The target was a bacterial metallo-beta-lactamase domain-containing protein.

Target sequence: MLSIKPIKALSDNYIWLVTTNEGSIVIDPGESKQIIDLVKSNEIDLEGILITHHHYDHTNGIEEILKYKKVEVFGPKK

Starting antibody Fv, numbered sequentially along each chain: VH: EVQLVESGGGLVQPGGSLRLSCEASEITLRKYLMNWVRQAPGKGLEWVSIIYRRGQTNYADSVKGRFTISRDNSKNTMYLQMNSLRAEDTAVYYCARDDDYPGIKFWGQGTLVTVSS VL: QSVLTQPPSVSAAPGQKVTISCSGSSSNIEDNDVSWYQQLPGTAPKLLIYDDDKRLSGIPDRFSGSKSGTSATLGITGLQTGDEADYYCGTYLVKERKYVFGGGTKLTVL

This is the structural model for those sequences.
């Protein structure tokens, strides 16, 4: 089963959440609070972060999430 | 009660190899981040390597290219393959479970590796 | 050696207070969460403080942590002889995806 769901960020942007029976991946999270809250409440099982832009200035959301849960980060560049 | 038990330490000559094992009880290692941390006799703690839940790894610069962390989920065991050993690799090696938040909470008893001619 | 600098030793009498410093940089101490570990002689390290100032469950409240800028501090009040140990600061560097530890501080209770 695959689910793709937008999460409305405080900046009127969307953070995309992809969920399978193996857990959830968040895509280019520019903000962290809603993701962290979902993890704390066990509404999602965060398994990874996908970065689609290597010069993207949304890295602050990634760092905040990773301080809370050290998930793997995937992207076009190592 | 969670226990982590290291094994495989011993005396080896420079240039030799050893494989350390870490077996866990009462938990499934696949669900956790796992670390190796070492401590040379009379010295401080030095982080060595980490393996993430999905198999990504990272290493301290001092061991990169010589050490390989791995996990066999069917045996509930983590390994550290140590090649091209040097005298400065002499240490007690701890395996440690990383609980994300609050971090490295559970440590094994350690296994001694001595690299000496 | 370690990018996190701790004094090699500190000492105080039973009942007194000590502080142990951990100095680093913006890329380690300031930007990431700091933890403190106690290592009693002949034993594995034990986590005391995480997230700069949070005590792990079961740790007495005479242990405390704080952070200001690029420096973190472990405080121990009401010293007991059983507090003689090595103490390490440590942090997970989120950007580098690795841990670093301080060089350690030997606490002697005289």
């Amino acid at each position: 089963m695959l689910s793709i769901k937008p999460i409305k960020a405080l900046s009127d942007n969307y953070i995309w959440l992809v969920t399978t029976n193996e857990g959830s991946i968040v895509i280019d999270p520019g903000e962290s609070k809603q993701i962290i809250d979902l993890v704390k409440s066990n509404e999602i099982d965060l398994e990874g972060i996908l970065i689609t832009h290597h010069h993207y200035d949304h890295t602050n959301g990634i760092e905040e999430i990773l301080k809370y849960k050290k998930v793997e980060v995937f992207g076009p560049k190592k | 009660e969670v226990q982590l038990v290291e094994s495989g330490g011993g005396l080896v000559q420079p240039g030799g190899s050893l494989r350390l094992s870490c077996e866990a009880s009462e938990i499934t290692l696949r669900k956790y981040l796992m670390n190796w941390v070492r401590q040379a006799p009379g010295k401080g703690l030095e982080w060595v390597s980490i393996i993430y839940r999905r198999g990504q790894t990272n290493y301290a610069d001092s061991v990169k290219g010589r050490f390989t962390i791995s996990r066999d989920n069917s045996k509930n065991t983590m390994y550290l393959q140590m090649n091209s050993l040097r005298a400065e690799d002499t240490a007690v090696y701890y395996c440690a479970r990383d609980d994300d938040y609050p971090g490295i909470k559970f440590w094994g008893q350690g296994t001694l590796v001595t690299v000496s001619s | 050696q370690s990018v996190l600098t701790q004094p090699p030793s500190v000492s105080a009498a039973p009942g007194q207070k000590v502080t142990i410093s951990c100095s680093g940089s913006s890329s380690n101490i300031e930007d990431n969460d700091v933890s403190w570990y106690q290592q009693l002689p002949g034993t594995a390290p034990k986590l005391l403080i995480y997230d700069d100032d949070k005590r792990l469950s079961g740790i007495p409240d005479r242990f405390s942590g704080s952070k200001s800028g690029t420096s973190a501090t472990l405080g121990i009040t009401g010293l007991q002889t059983g507090d003689e140990a090595d103490y390490y600061c440590g942090t997970y560097l989120v950007k580098e995806r690795k841990y670093v530890f301080g060089g350690g501080t030997k606490l002697t209770v005289l």

All structures and changes in binding described here were predicted, not measured.

## Step 1

Versus the starting design, the initial reference, heavy-chain Arg53Asp with light-chain Val94Trp was predicted to bind far worse. Arg53 had only grazed the target, whereas Val94 had packed against the target's helical Glu63, Leu66 and Lys67. Tryptophan may have been too bulky there, but no reliable pose emerged to show it.

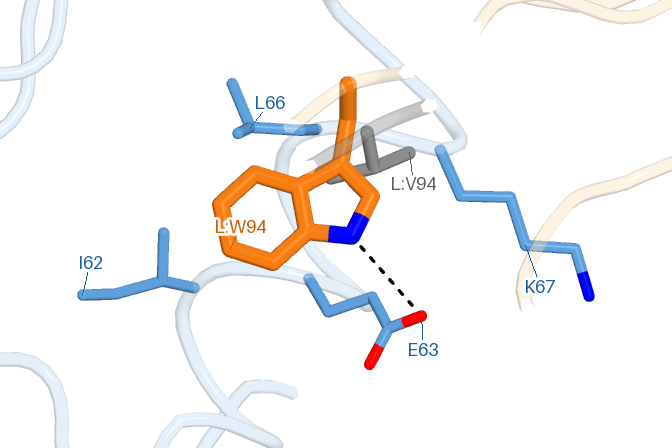
Light-chain Val94Trp near target Ile62, Glu63, Leu66 and Lys67, with old side chains gray, new ones orange and target residues blue. Here and below, any dashes link polar atoms that lie close in one sampled model; a bond that most other predictions lack is treated as absent in the text.

## Step 2

The light-chain Val94Thr and Tyr99Trp form gripped the target less tightly in the model. Its placement was uncertain. Threonine added polarity at valine's packing site, and tryptophan removed the hydroxyl of Tyr99, which had hydrogen-bonded to target Lys70; either could have mattered.

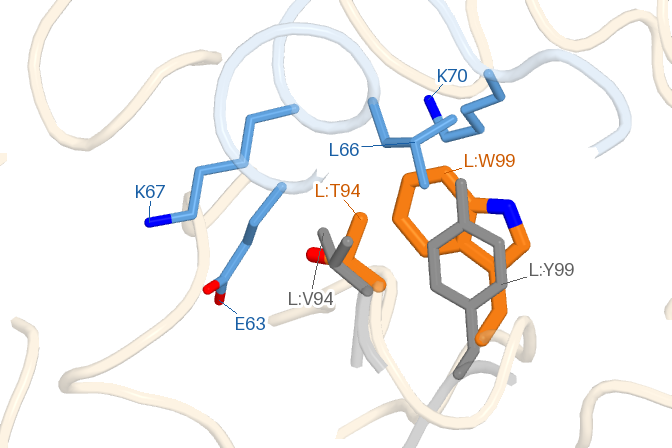
Light-chain Val94Thr and Tyr99Trp with target Glu63, Leu66, Lys67 and Lys70.

## Step 3

According to the prediction, the light-chain Asp31Arg and Lys95Arg variant bound better and became the reference. Position 31, in CDR-L1, kept its backbone hydrogen bond to target Lys67. In CDR-L3, Lys95 had only packed against target Glu63, while Arg95 also formed a salt bridge, a plausible source of the gain.

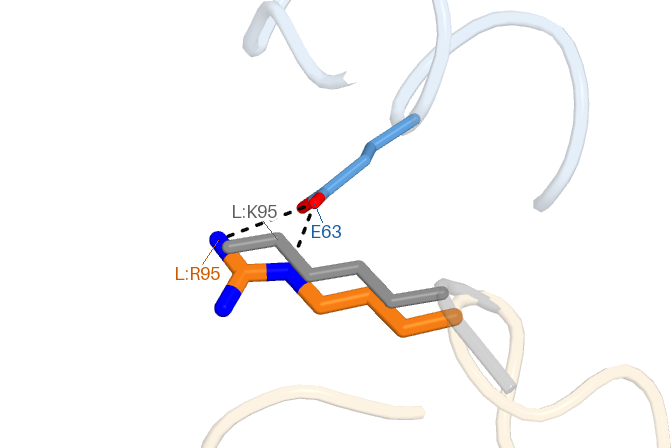
Light-chain Lys95Arg with target Glu63.

## Step 4

Versus the reference, light-chain Asp33Ile with Tyr92Phe was computed to bind better, and both were kept. Asp33 had scarcely reached target Lys67; isoleucine packed against it and Tyr68, suggesting that this helical surface suited a nonpolar partner. Phe92 preserved tyrosine's packing on target Lys70. Elsewhere, light-chain Asp51 gained a salt bridge to target Lys40, while heavy-chain contacts with target Glu22 and Glu72 were lost.

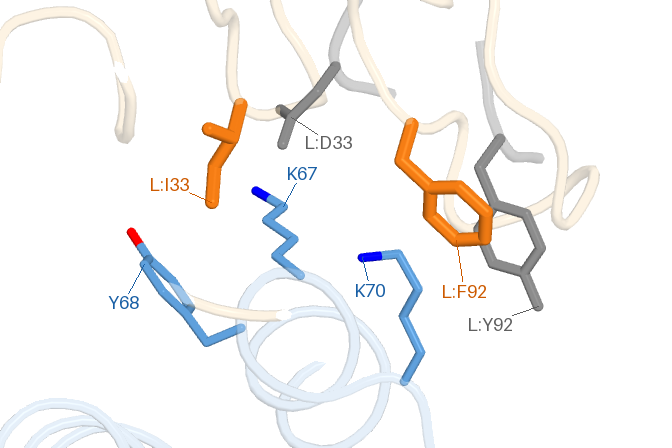
Light-chain Asp33Ile and Tyr92Phe with target Lys67, Tyr68 and Lys70.

## Step 5

The form carrying heavy-chain Leu33Lys and light-chain Val94Ala had a far weaker predicted grip. No dependable pose was found. Leu33 had packed on target Lys70, so lysine probably brought like charges together, while alanine offered less surface than valine to target Leu66 and Lys67.

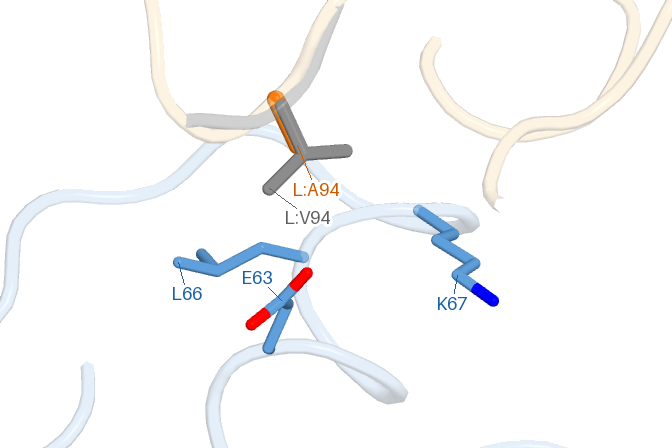
Light-chain Val94Ala, laid onto the earlier design's pose, with target Glu63, Leu66 and Lys67.

## Step 6

By the prediction, the heavy-chain Gln56Asn and light-chain Val94Asp variant bound worse than the reference. In CDR-H2, Asn56 traded packing on target Glu72 for a hydrogen bond. Asp94 gave up valine's packing and hardly met target Glu63 and Leu66, and neighbouring Arg95 stopped packing on Glu63. A carboxylate seemed ill suited to a site beside an acid and a leucine.

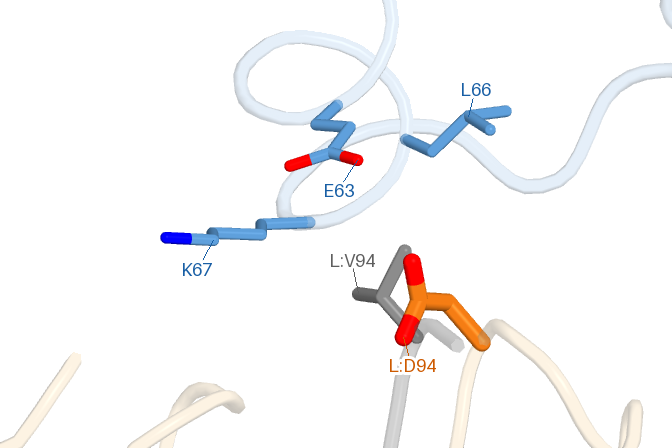
Light-chain Val94Asp with target Glu63, Leu66 and Lys67.

## Step 7

Versus the reference, heavy-chain Tyr101Ile with light-chain Asp51Glu was predicted to bind about equally well and was not adopted. Ile101 lost tyrosine's packing on target Lys40 and Tyr68. Glu51 kept the salt bridge to Lys40 and packing on Tyr68, but not the hydrogen bond to Tyr68. New contacts elsewhere, including heavy-chain Tyr52 on target Val71 and Glu72, may have compensated.

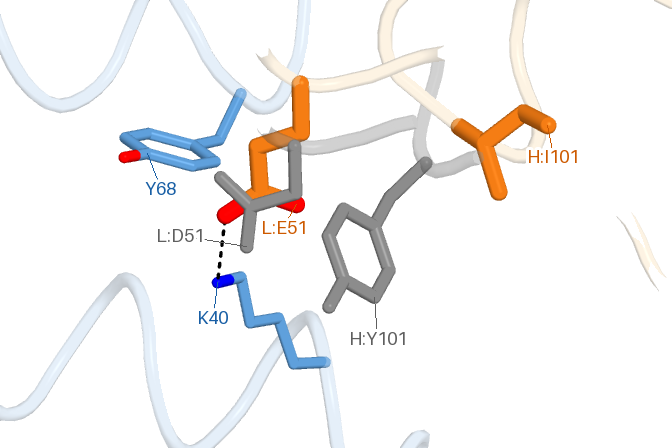
Light-chain Asp51Glu and heavy-chain Tyr101Ile with target Lys40 and Tyr68.

## Step 8

The heavy-chain Asp100Leu and light-chain Tyr99Phe form held the target less tightly in the model. Leu100, in CDR-H3, packed on target Lys69 and Lys70 but lacked aspartate's hydrogen bond to the Lys70 backbone. Phe99 lost both tyrosine's hydrogen bond and its packing on Lys70. Packing alone apparently could not replace polar partners for this lysine.

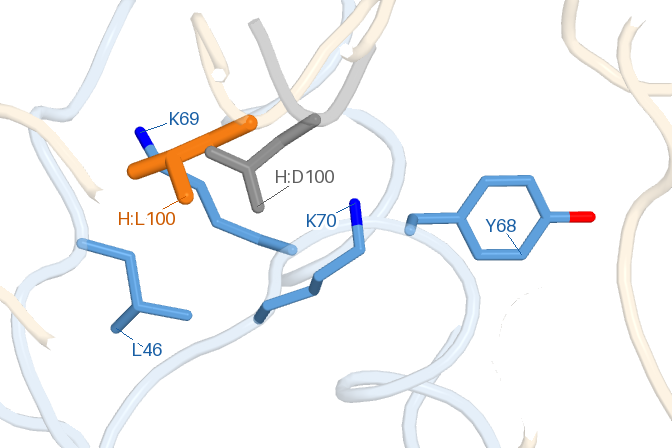
Heavy-chain Asp100Leu with target Leu46, Tyr68, Lys69 and Lys70.

## Step 9

According to the prediction, the heavy-chain Leu29Ile and Leu33Val variant bound better and became the reference. Position 29 made no lasting target contact in either form, and Val33 packed on target Lys70 as leucine had. These contacts did not explain the gain. CDR-H1 may have settled differently, since its Arg30 and Lys31 gained salt bridges to target Glu22 and Asp45, although the former had also appeared in unimproved variants.

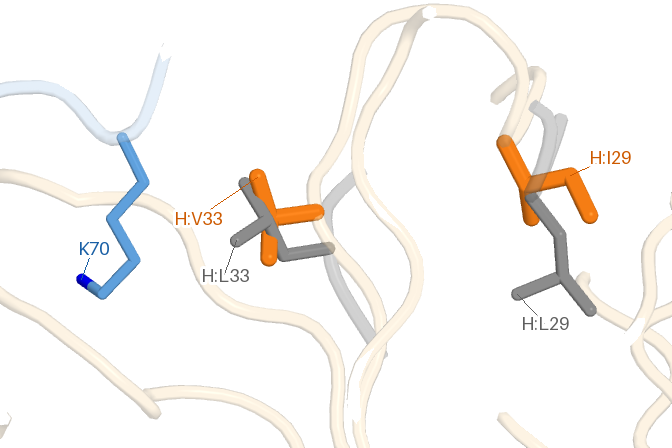
Heavy-chain Leu33Val and Leu29Ile with target Lys70.

## Step 10

Versus the reference, heavy-chain Lys31Arg with light-chain Val94Pro was computed to bind about as well and was not retained. Arg31 kept the salt bridge to target Asp45, adding packing on Glu22 and hydrogen bonds to the Asn21 and Glu22 backbone. Proline, compact and nonpolar like valine, maintained the packing on target Leu66 and Lys67.

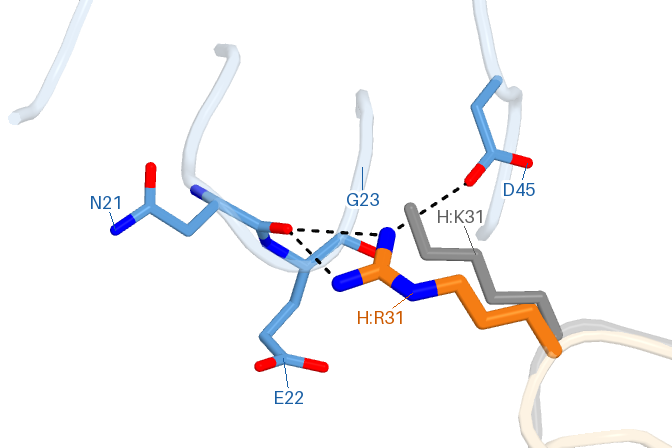
Heavy-chain Lys31Arg with target Asn21, Glu22, Gly23 and Asp45.

## Step 11

The form with heavy-chain Lys31Glu and light-chain Ile33Glu was predicted to grip far less tightly. It could not be placed with confidence. Glu31 presumably repelled target Asp45, lysine's former partner, and Glu33 put a charge where isoleucine had packed on target Lys67 and Tyr68.

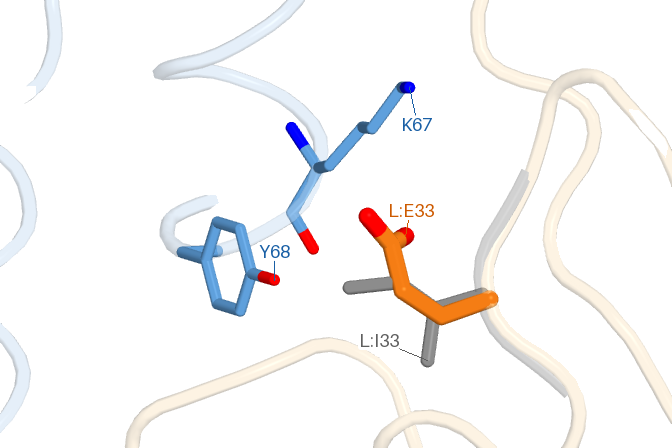
Light-chain Ile33Glu, laid onto the earlier design's pose, with target Lys67 and Tyr68.

## Step 12

In the prediction, the heavy-chain Arg53His and Asp98Thr variant bound far worse than the reference. Its pose was unresolved. Arg53 had by now formed a salt bridge with target Asp45, hydrogen-bonded to the Glu22 backbone and packed on Glu47, while Asp98 had paired with target Lys70. Shorter, largely uncharged histidine and neutral threonine probably sacrificed both salt bridges.

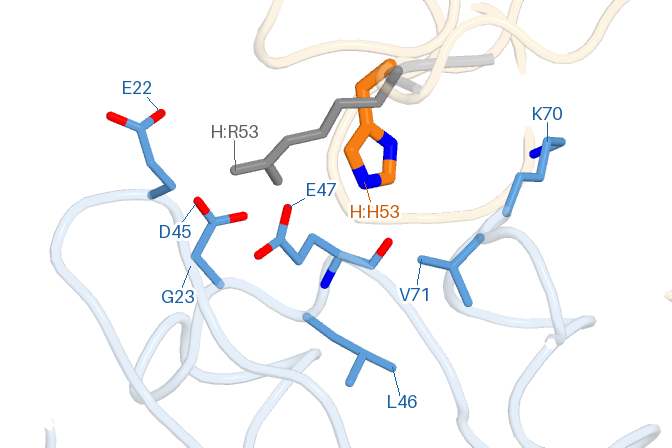
Heavy-chain Arg53His, laid onto the earlier design's pose, with target Glu22, Gly23, Asp45, Leu46, Glu47, Lys70 and Val71.

## Step 13

Versus the reference, heavy-chain Arg53Tyr with light-chain Arg31Tyr was modelled as binding worse. Tyr53 lost arginine's contacts with the acidic loops and merely brushed target Glu72. Tyr31 kept the backbone hydrogen bond to target Lys67, and added packing on Lys67 and Glu63 and a hydrogen bond to Glu63. The heavy-chain loss likely outweighed these additions.

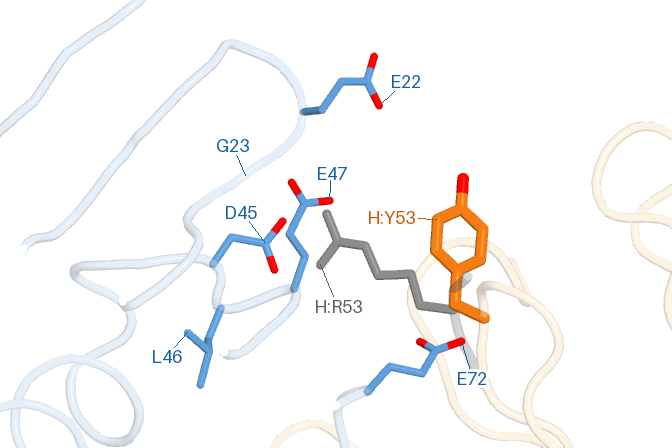
Heavy-chain Arg53Tyr with target Glu22, Gly23, Asp45, Leu46, Glu47 and Glu72.

## Step 14

The heavy-chain Gly55Arg and light-chain Arg31Lys form gripped about as tightly in the model, leaving the reference unchanged. Gly55 had lain at the fringe of target Glu72, and arginine found no steady partner. Lys31 retained the backbone hydrogen bond to target Lys67, a contact seen with every side chain modelled there.

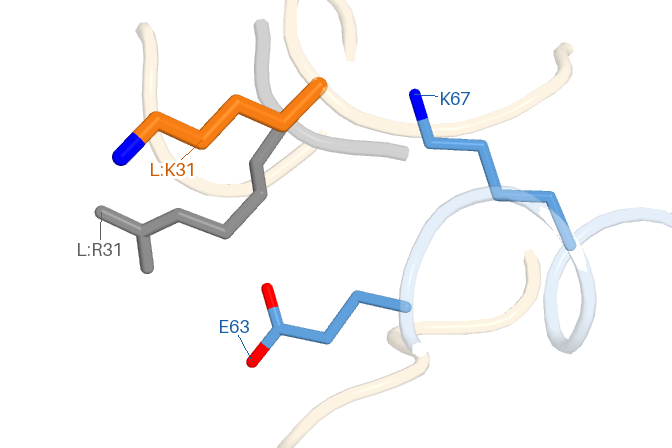
Light-chain Arg31Lys with target Glu63 and Lys67.

## Step 15

According to the prediction, the heavy-chain Tyr52Met and Asp100Lys variant bound far worse than the reference. No credible pose resulted. Methionine removed the ring that had packed on target Lys70 and Val71. Asp100 had packed on target Lys69 and Lys70 and formed a salt bridge with the latter, so lysine probably turned attraction into repulsion.

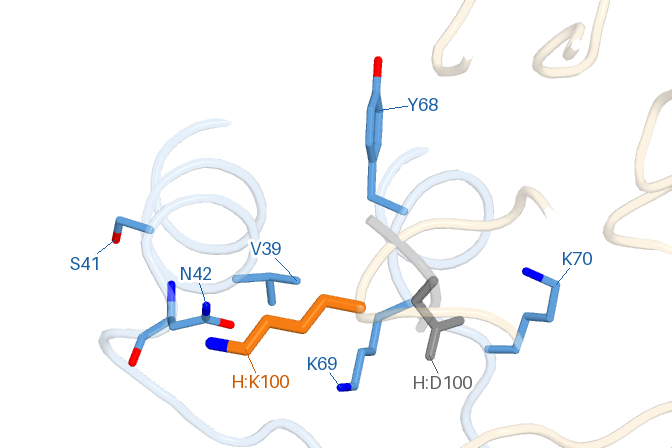
Heavy-chain Asp100Lys, laid onto the earlier design's pose, with target Val39, Ser41, Asn42, Tyr68, Lys69 and Lys70.

## Final design and target preferences

The best design came from step 9 and carried heavy-chain Leu29Ile and Leu33Val with light-chain Asp31Arg, Asp33Ile, Tyr92Phe and Lys95Arg. It was predicted to bind far better than the start, with moderate confidence in its interface.

Final sequence: VH: EVQLVESGGGLVQPGGSLRLSCEASEITIRKYVMNWVRQAPGKGLEWVSIIYRRGQTNYADSVKGRFTISRDNSKNTMYLQMNSLRAEDTAVYYCARDDDYPGIKFWGQGTLVTVSS VL: QSVLTQPPSVSAAPGQKVTISCSGSSSNIERNIVSWYQQLPGTAPKLLIYDDDKRLSGIPDRFSGSKSGTSATLGITGLQTGDEADYYCGTFLVRERKYVFGGGTKLTVL

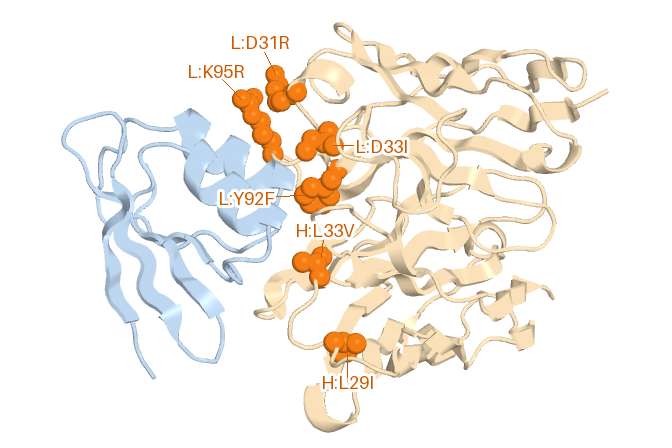
The whole final complex, with the target pale blue, the binder pale orange and side chains differing from the start as orange spheres.

Because replacements came in pairs, individual preferences remained inferences. The predictions favored surrounding target Lys70 with acids (heavy-chain Asp98 and Asp100), a hydroxyl (light-chain Tyr99) and packing side chains (heavy-chain Val33 and Tyr52, light-chain Phe92). For the target's acidic Glu22, Asp45 and Glu47, they favored long, basic side chains at heavy-chain positions 30, 31, 53 and 54. Along the target helix, they favored light-chain Arg95 opposite Glu63, isoleucine at light-chain 33 against Lys67 and Tyr68, and valine or proline at light-chain 94 against Leu66 and Lys67. An acid at light-chain 51 suited target Lys40.

The predictions disfavored positive charge or lost polar partners around target Lys70, acids facing the acidic loops, replacement of heavy-chain Arg53, and polar, very small or bulky side chains at light-chain position 94.